User: The target is the CRISPR-associated endoribonuclease Cas2 from Acidianus: MIYVVVYDITDNLVRGRVADFLRSKGLKRIQYSVFSGELSSSQLKDVESGLWMITRRKKKLDLGERLSILIFPLTNNQFDQRIFIGLGKENGGEGEEILW

The starting antibody Fv, numbered sequentially along each chain, is: VH: QVQLTESGPGLVAPSQSLSITCTVSGFSLTDYVVHWVRQPPGKGLEWLVVIDSDGDSDYNSALKSRLSISKDNSKSQVFLKMNSLQTDDTAMYYCARDFGMDYWGQGTTLTVSS VL: DIELTQSPATLSVTPGDSVSLSCRASQSIADLLHWYQQKSHESPRLLIKYADVLQSGIPSRFSGSGSGTDFTLSINSVETEDFGMYFCQQSAPDTYTFGGGTKLEIK

Predicted complex (target, then binder):
């Protein structure tokens, strides 16, 4: 199953940890705060547990702070039907590095 | 090519302060966190402090009262200050990059001795 | 603070043996555990991120497993260049603790 992980995190340390973790788990960055890739059920559990541990540092949000992660399950067909609108190449599978 | 290089005074008397510098190349301090880690002779590794891309920091709680970290992004330098040095602060001091510390400097030796 | 306990403290083996090094956390750290090798007079070298992600340039005879509190570094068919110290390190939110290390030495 393809999973699309979307996060909105203001704390730079936490955001950096999330990005490094997702990339290390084999997900590809497709937008600044969006990763996607194929995960088994056991790999998804590992991703969820790791993300929970990384984010539990924040016990309370100050005014203007954000901390959220959404994970959407998709079939391969649903993911392939995605519409890209942009001025460059879509980042999926191209090998370009995005550091954010 | 990613590189980190530590520099420091080598020998310092007890009760004085340490200032050591990590100079980085091949990456920007605005994109990566940097840690300081020390290793006493013949002993294990002890994490000291991290500074993130925005300059926020987290410290080893046991040493927090004696440690201070800062950086200069334009000079690609990270600075560690440690106060009230004692002989058991004698160690190799390393800087290292990222959350799995994927790149390490060669280390700089600090000896605290009369 | 989270404590990491590595066992055994010393492991004596013959080249060609397969070995497992243990790291145990005092509380769950999910899979936020990393493994390092340190040879004599060298800086530590990252082998494995996040329990089981082998790093680029590290021989495939190295592997990691575990989650929660119990973690293992495995070396299939130890080579002479593998002797040295091995450290685990956690990156859970509050601290970056290292284990005490396991010395891998020639029997």
């Amino acid at each position: 199953m393809i999973y699309v992980v979307v996060y909105d995190i203001t704390d730079n340390l936490v955001r950096g940890r999330v990005a490094d973790f997702l990339r290390s788990k084999g997900l590809k960055r497709i937008q600044y705060s969006v990763f996607s890739g194929e995960l088994s059920s056991s790999q998804l559990k590992d991703v969820e547990s790791g993300l929970w541990m990384i984010t539990r540092r924040k016990k309370k949000l100050d005014l203007g702070e954000r901390l959220s992660i959404l994970i959407f399950p998709l079939t391969n067909n649903q993911f392939d039907q995605r519409i890209f609108i942009g001025l460059g190449k879509e980042n999926g599978g191209e090998g370009e590095e995005i550091l954010w | 090519q990613v590189q980190l290089t530590e520099s420091g005074p080598g020998l310092v008397a007890p009760s004085q302060s340490l200032s050591i510098t990590c100079t980085v190349s091949g990456f920007s301090l605005t994109d990566y966190v940097v840690h300081w880690v020390r290793q006493p002779p013949g002993k294990g590794l002890e994490w000291l402090v991290v500074i993130d891309s925005d300059g926020d920091s987290d410290y080893n709680s046991a040493l927090k009262s004696r440690l201070s970290i800062s950086k200069d992004n334009s000079k690609s330098q990270v600075f560690l200050k440690m106060n009230s040095l004692q002989t058991d602060d004698t160690a190799m001091y390393y800087c290292a990059r990222d959350f799995g510390m994927d790149y390490w400097g060669q280390g700089t030796t600090l000896t605290v001795s009369s | 603070d989270i404590e990491l306990t590595q066992s055994p403290a010393t492991l004596s083996v013959t080249p060609g043996d397969s070995v497992s090094l243990s790291c145990r956390a005092s509380q769950s750290i999910a899979d936020l555990l990393h493994w390092y090798q340190q040879k004599s007079h060298e800086s530590p070298r990252l082998l494995i991120k996040y329990a089981d992600v082998l790093q680029s340039g590290i021989p495939s005879r190295f592997s990691g497993s575990g989650s929660g509190t119990d973690f293992t570094l495995s070396i299939n068919s130890v080579e002479t260049e593998d002797f040295g110290m091995y450290f685990c390190q956690q990156s859970a939110p509050d601290t970056y603790t290292f284990g005490g290390g396991t010395k891998l030495e020639i029997k």

Expert: All structures and binding effects discussed here are predicted, not measured.

User: Does the heavy-chain F99→M variant hold the target more tightly?

Expert: Seemingly not; its predicted grip loosens. In CDR-H3, F99 rests against target L13, G16, R17 and D20. Methionine keeps only L13 and R17, so it probably covers this helical patch less well than the ring.

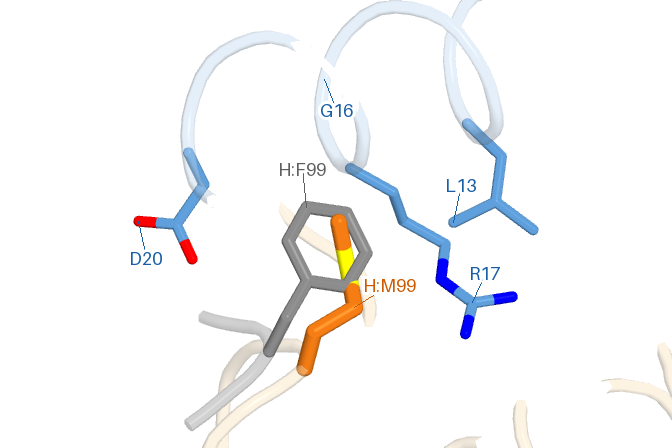
Heavy-chain F99→M, old side chain gray and new orange, with target L13, G16, R17 and D20 in blue. The close-ups each come from a single predicted structure, whose polar contacts are dashed; a bond that most other predictions lack is treated as absent in the text.

User: Is light-chain S91→A a downgrade from the starting design?

Expert: No, a predicted upgrade, and it becomes the baseline. This CDR-L3 serine makes a backbone hydrogen bond to target R17, whereas alanine only grazes R17. The contacts do not explain the gain.

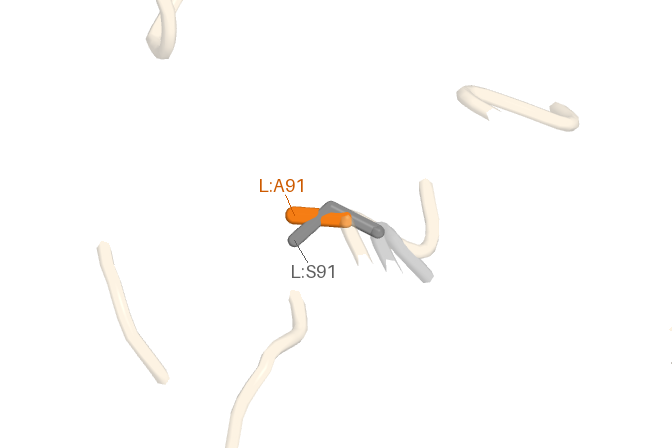
Light-chain S91→A in close-up.

User: How does heavy-chain S57→T alter the interaction?

Expert: Predicted binding is essentially unaltered, so serine stays. Both residues merely brush target L13 from CDR-H2, apparently leaving the extra methyl little to do.

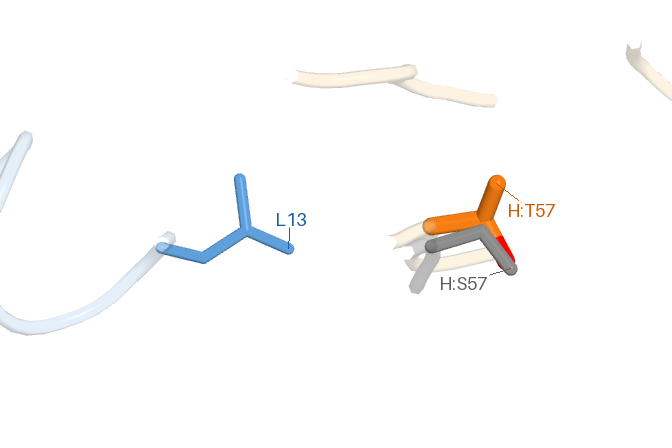
Heavy-chain S57→T with target L13.

User: Does light-chain D94→W tighten the hold?

Expert: Seemingly not; the modelled grip stays similar, and aspartate remains. In CDR-L3, D94 lies against target R57 and forms a salt bridge with it. Tryptophan keeps the packing without the charge pair, perhaps compensating with its broad ring.

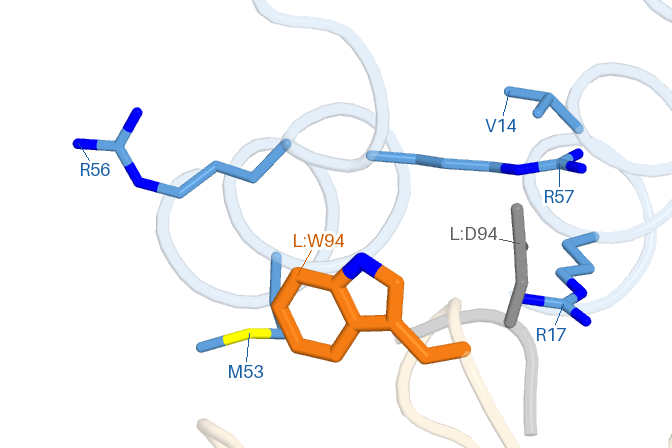
Light-chain D94→W with target V14, R17, M53, R56 and R57.

User: Should heavy-chain F99→D count as a downgrade from the baseline?

Expert: Yes, a large predicted downgrade. No reliable bound arrangement emerges, so its contacts are unknown. The mutation removes the ring covering target L13, G16, R17 and D20, and its negative charge may repel D20.

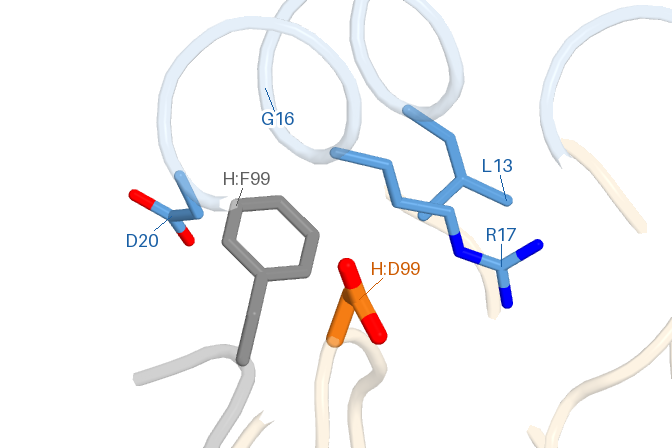
Heavy-chain F99→D with target L13, G16, R17 and D20.

User: State how heavy-chain F99→I changes the interaction.

Expert: The predicted interaction is diminished. Isoleucine retains target G16, R17 and D20 but loses L13. Like methionine, it spans only part of the patch, suggesting that hydrophobicity needs a matching shape.

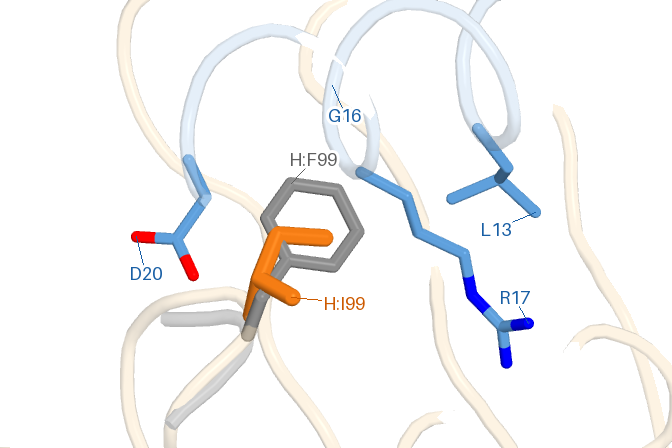
Heavy-chain F99→I with target L13, G16, R17 and D20.

User: Does the heavy-chain Y32→H variant bind more tightly?

Expert: Seemingly not; its computed grip is similar, so tyrosine stays. This CDR-H1 position loses its hydrogen bond to target E96, and histidine finds no lasting contact. Heavy-chain D98 also ceases to sit near the like-charged target D20, which may offset the loss.

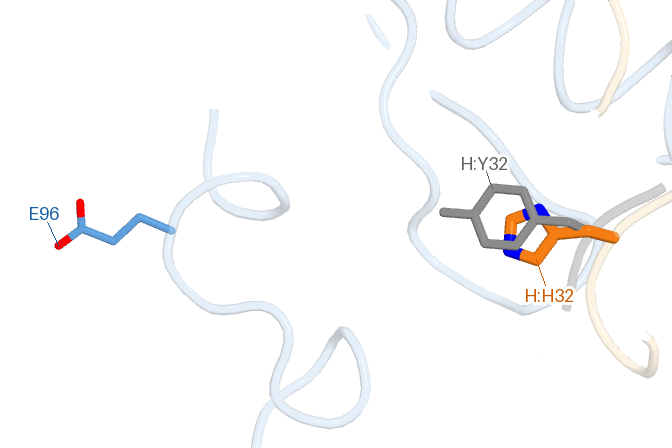
Heavy-chain Y32→H with target E96.

User: Is light-chain D31→Q a step down from the baseline?

Expert: No, a predicted step up, and it joins light-chain A91 in the baseline. In CDR-L1, the salt bridge to target K25 becomes a hydrogen bond, and glutamine packs against target K25 and D46. A longer, neutral amide plausibly suits these opposite charges better than an acid. The gain comes despite a lost salt bridge between heavy-chain D58 and target R57.

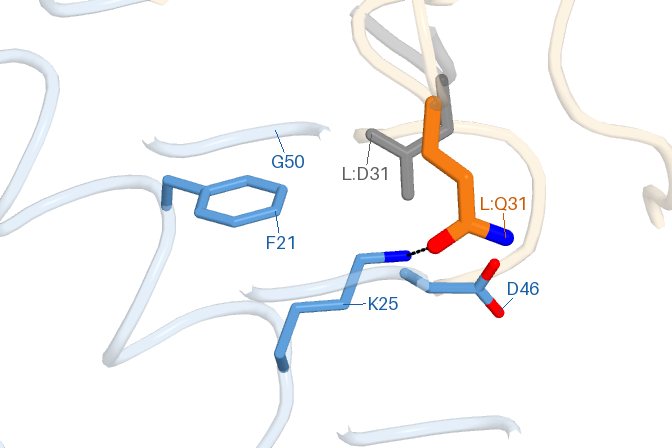
Light-chain D31→Q with target F21, K25, D46 and G50.

User: What does heavy-chain F99→R do to the interaction?

Expert: It is predicted to weaken it. Arginine lies along target G16, R17 and D20 and hydrogen-bonds to the G16 backbone, but misses L13. Light-chain K49 also loses its hydrogen bond to target S24. Phenylalanine's fuller coverage again seems preferable.

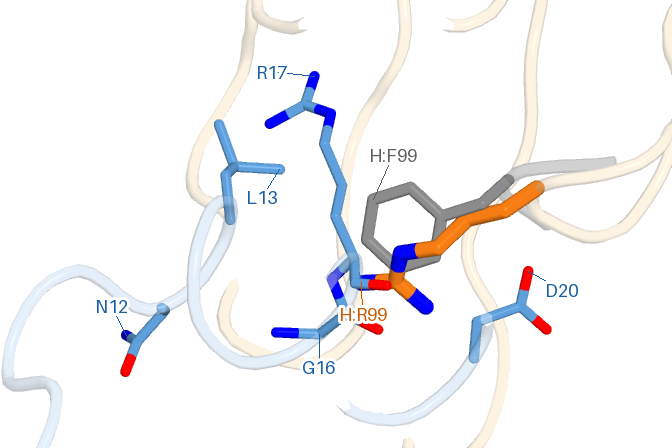
Heavy-chain F99→R with target N12, L13, G16, R17 and D20.

User: Does light-chain L32→A give a firmer hold?

Expert: Seemingly not; the modelled grip loosens. This CDR-L1 leucine nestles against target F21, M53 and I54. Alanine scarcely reaches M53 and I54, probably leaving the hydrophobic patch underfilled, although light-chain D94 gains contact with target K58.

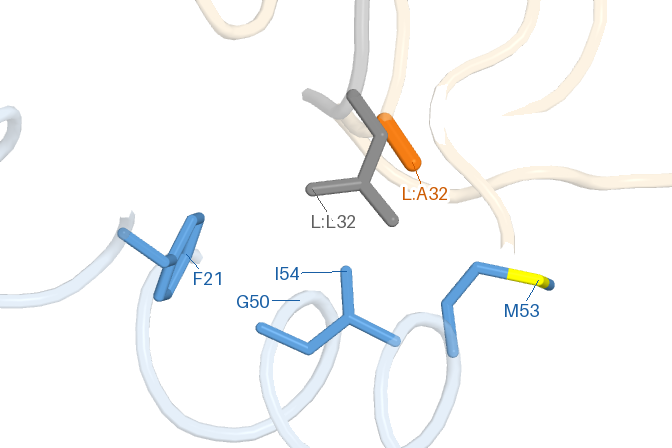
Light-chain L32→A with target F21, G50, M53 and I54.

User: Would light-chain D94→N be a downgrade?

Expert: No, a lateral move in the predictions, and it is not kept. In the current baseline, D94 only skims target R17. Asparagine packs against target R57, and light-chain P93 gains contact with R17, without evident benefit.

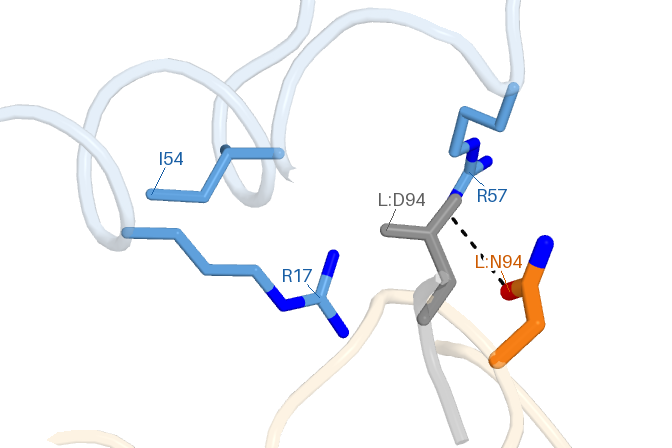
Light-chain D94→N with target R17, I54 and R57.

User: How does light-chain Y50→V affect the interaction?

Expert: Predicted binding is greatly diminished. In CDR-L2, Y50 hydrogen-bonds to target D20 and lies against D20, F21 and S24. Valine keeps the backbone hydrogen bond to target K25 and touches F21, S24 and K25, but loses D20 entirely. Tyrosine's reach and hydroxyl probably matter, though this trial cannot separate them.

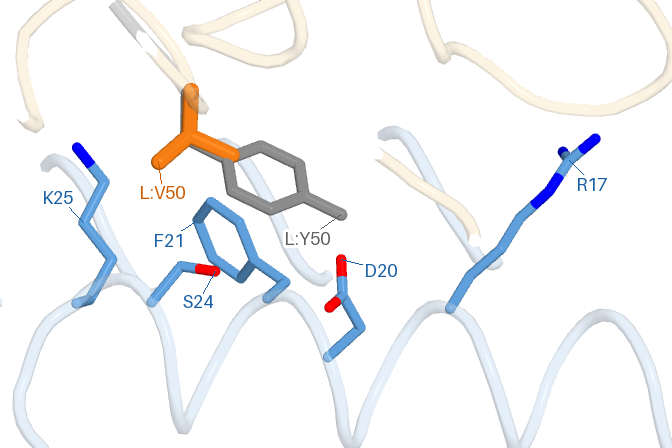
Light-chain Y50→V with target R17, D20, F21, S24 and K25.

User: Does the heavy-chain D58→H variant hold on more tightly?

Expert: Seemingly not; its predicted grip is similar, so aspartate stays. In the baseline, this CDR-H2 residue touches target L13 and forms a salt bridge with R17, while histidine only grazes L13 and R57. Rearranged hydrogen bonds may compensate: heavy-chain S53 replaces heavy-chain D54 at target N12, and the light-chain A91 backbone replaces light-chain Y96 at target R17.

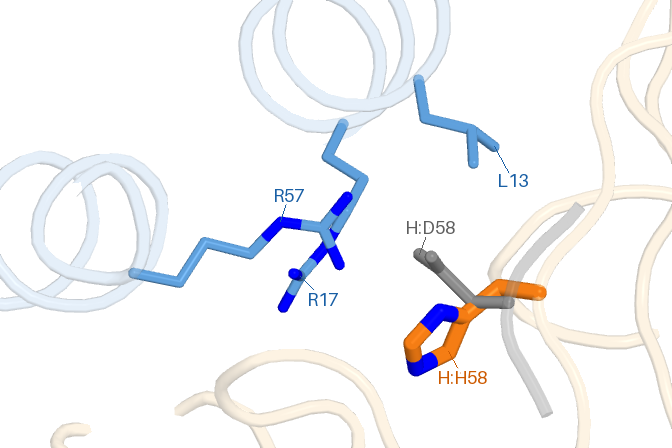
Heavy-chain D58→H with target L13, R17 and R57.

User: Should heavy-chain D98→L be considered a downgrade?

Expert: Yes, a predicted downgrade. It removes a CDR-H3 negative charge near target D20, which might be expected to help, but leucine makes no stable target contact. Heavy-chain D54 loses packing against target N12, while heavy-chain V33 gains it against target L13. These shifts do not clearly explain the result.

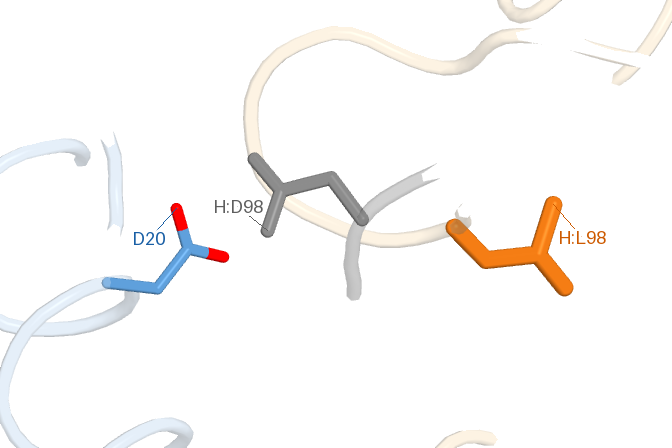
Heavy-chain D98→L with target D20.

User: State how light-chain I29→L alters the interaction.

Expert: Computed binding is about the same, and isoleucine remains. Either isomer makes only glancing contact with target M53 from CDR-L1, so the branching seems to matter little.

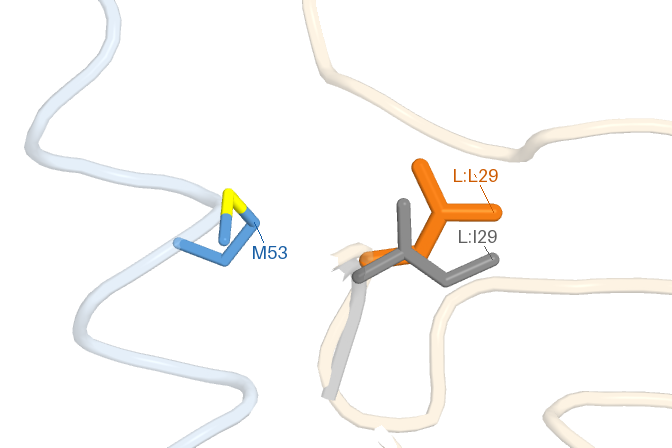
Light-chain I29→L with target M53.

User: Does light-chain Q31→Y strengthen the hold?

Expert: Seemingly not; the predicted grip loosens sharply. Glutamine hydrogen-bonds to target K25 and packs against K25 and D46, whereas the tyrosine variant cannot be placed with confidence. Its ring may be too bulky here, but no dependable contacts confirm that.

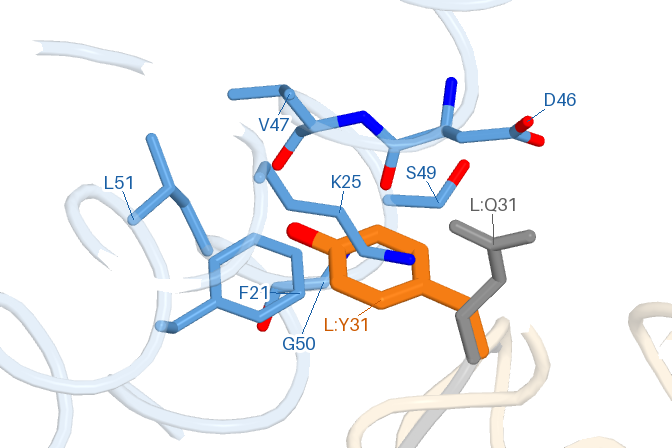
Light-chain Q31→Y overlaid on the baseline pose, with target residues including F21, K25, D46 and G50.

User: Is light-chain L32→W a downgrade from the baseline?

Expert: No, essentially a lateral move in predicted binding, so leucine stays. Tryptophan keeps target F21, M53 and I54, adds R17 and G50, and hydrogen-bonds to the G50 backbone. Light-chain A30 and Q31 also gain contact with target M53 and F21, respectively. Leucine may already cover enough of this patch.

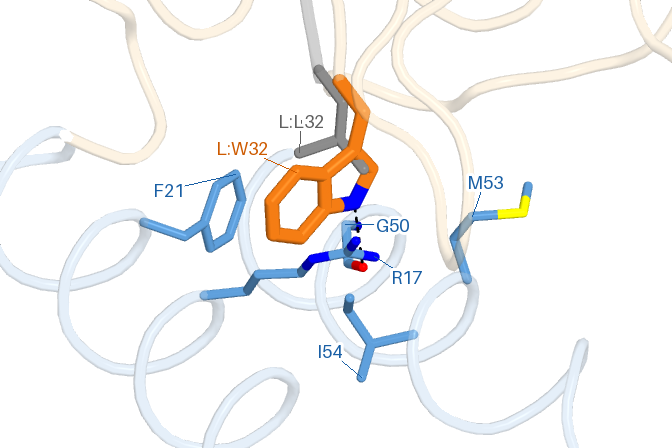
Light-chain L32→W with target R17, F21, G50, M53 and I54.

User: Which design is best overall?

Expert: The one carrying light-chain S91→A and D31→Q: VH: QVQLTESGPGLVAPSQSLSITCTVSGFSLTDYVVHWVRQPPGKGLEWLVVIDSDGDSDYNSALKSRLSISKDNSKSQVFLKMNSLQTDDTAMYYCARDFGMDYWGQGTTLTVSS VL: DIELTQSPATLSVTPGDSVSLSCRASQSIAQLLHWYQQKSHESPRLLIKYADVLQSGIPSRFSGSGSGTDFTLSINSVETEDFGMYFCQQAAPDTYTFGGGTKLEIK

It is predicted to bind far better than the starting design, with moderate confidence in its interface.

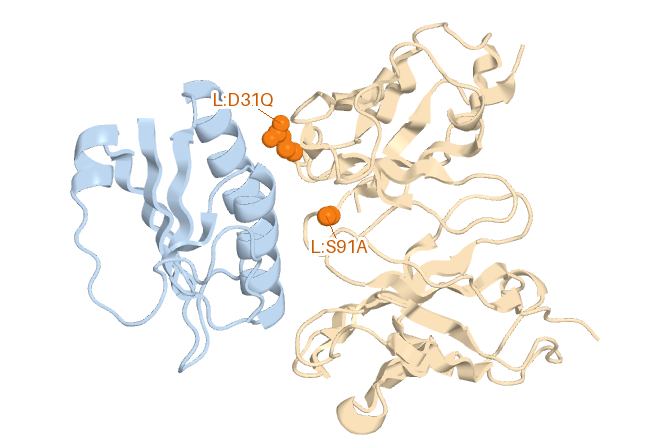
The final complex, target pale blue and binder pale orange, with light-chain A91 and Q31 side chains as orange spheres.

User: What does this target want from a binder?

Expert: The predictions favor aromatic rings against its helical surface: heavy-chain F99 across target L13, G16, R17 and D20, and light-chain Y50 reaching D20, F21 and S24. Light-chain position 32 needs a sizeable hydrophobic residue, leucine or tryptophan, over target F21, M53 and I54. Glutamine is favored at light-chain 31, beside target K25 and D46. For less clear reasons, so are alanine at light-chain 91 and aspartate at heavy-chain 98.

Polar contacts surround these: light-chain K49, D52 and Y96 meet target D20, K25 and R17, respectively, and heavy-chain D54 meets target N12, though no trial mutates them. Heavy-chain 32, 57 and 58 and light-chain 29 and 94 tolerate the mutations tried without gaining from them.

The predictions argue against methionine, isoleucine, arginine and especially aspartate at heavy-chain 99, and against leucine at heavy-chain 98. On the light chain, they disfavor alanine at 32 and strongly disfavor tyrosine at 31 and valine at 50.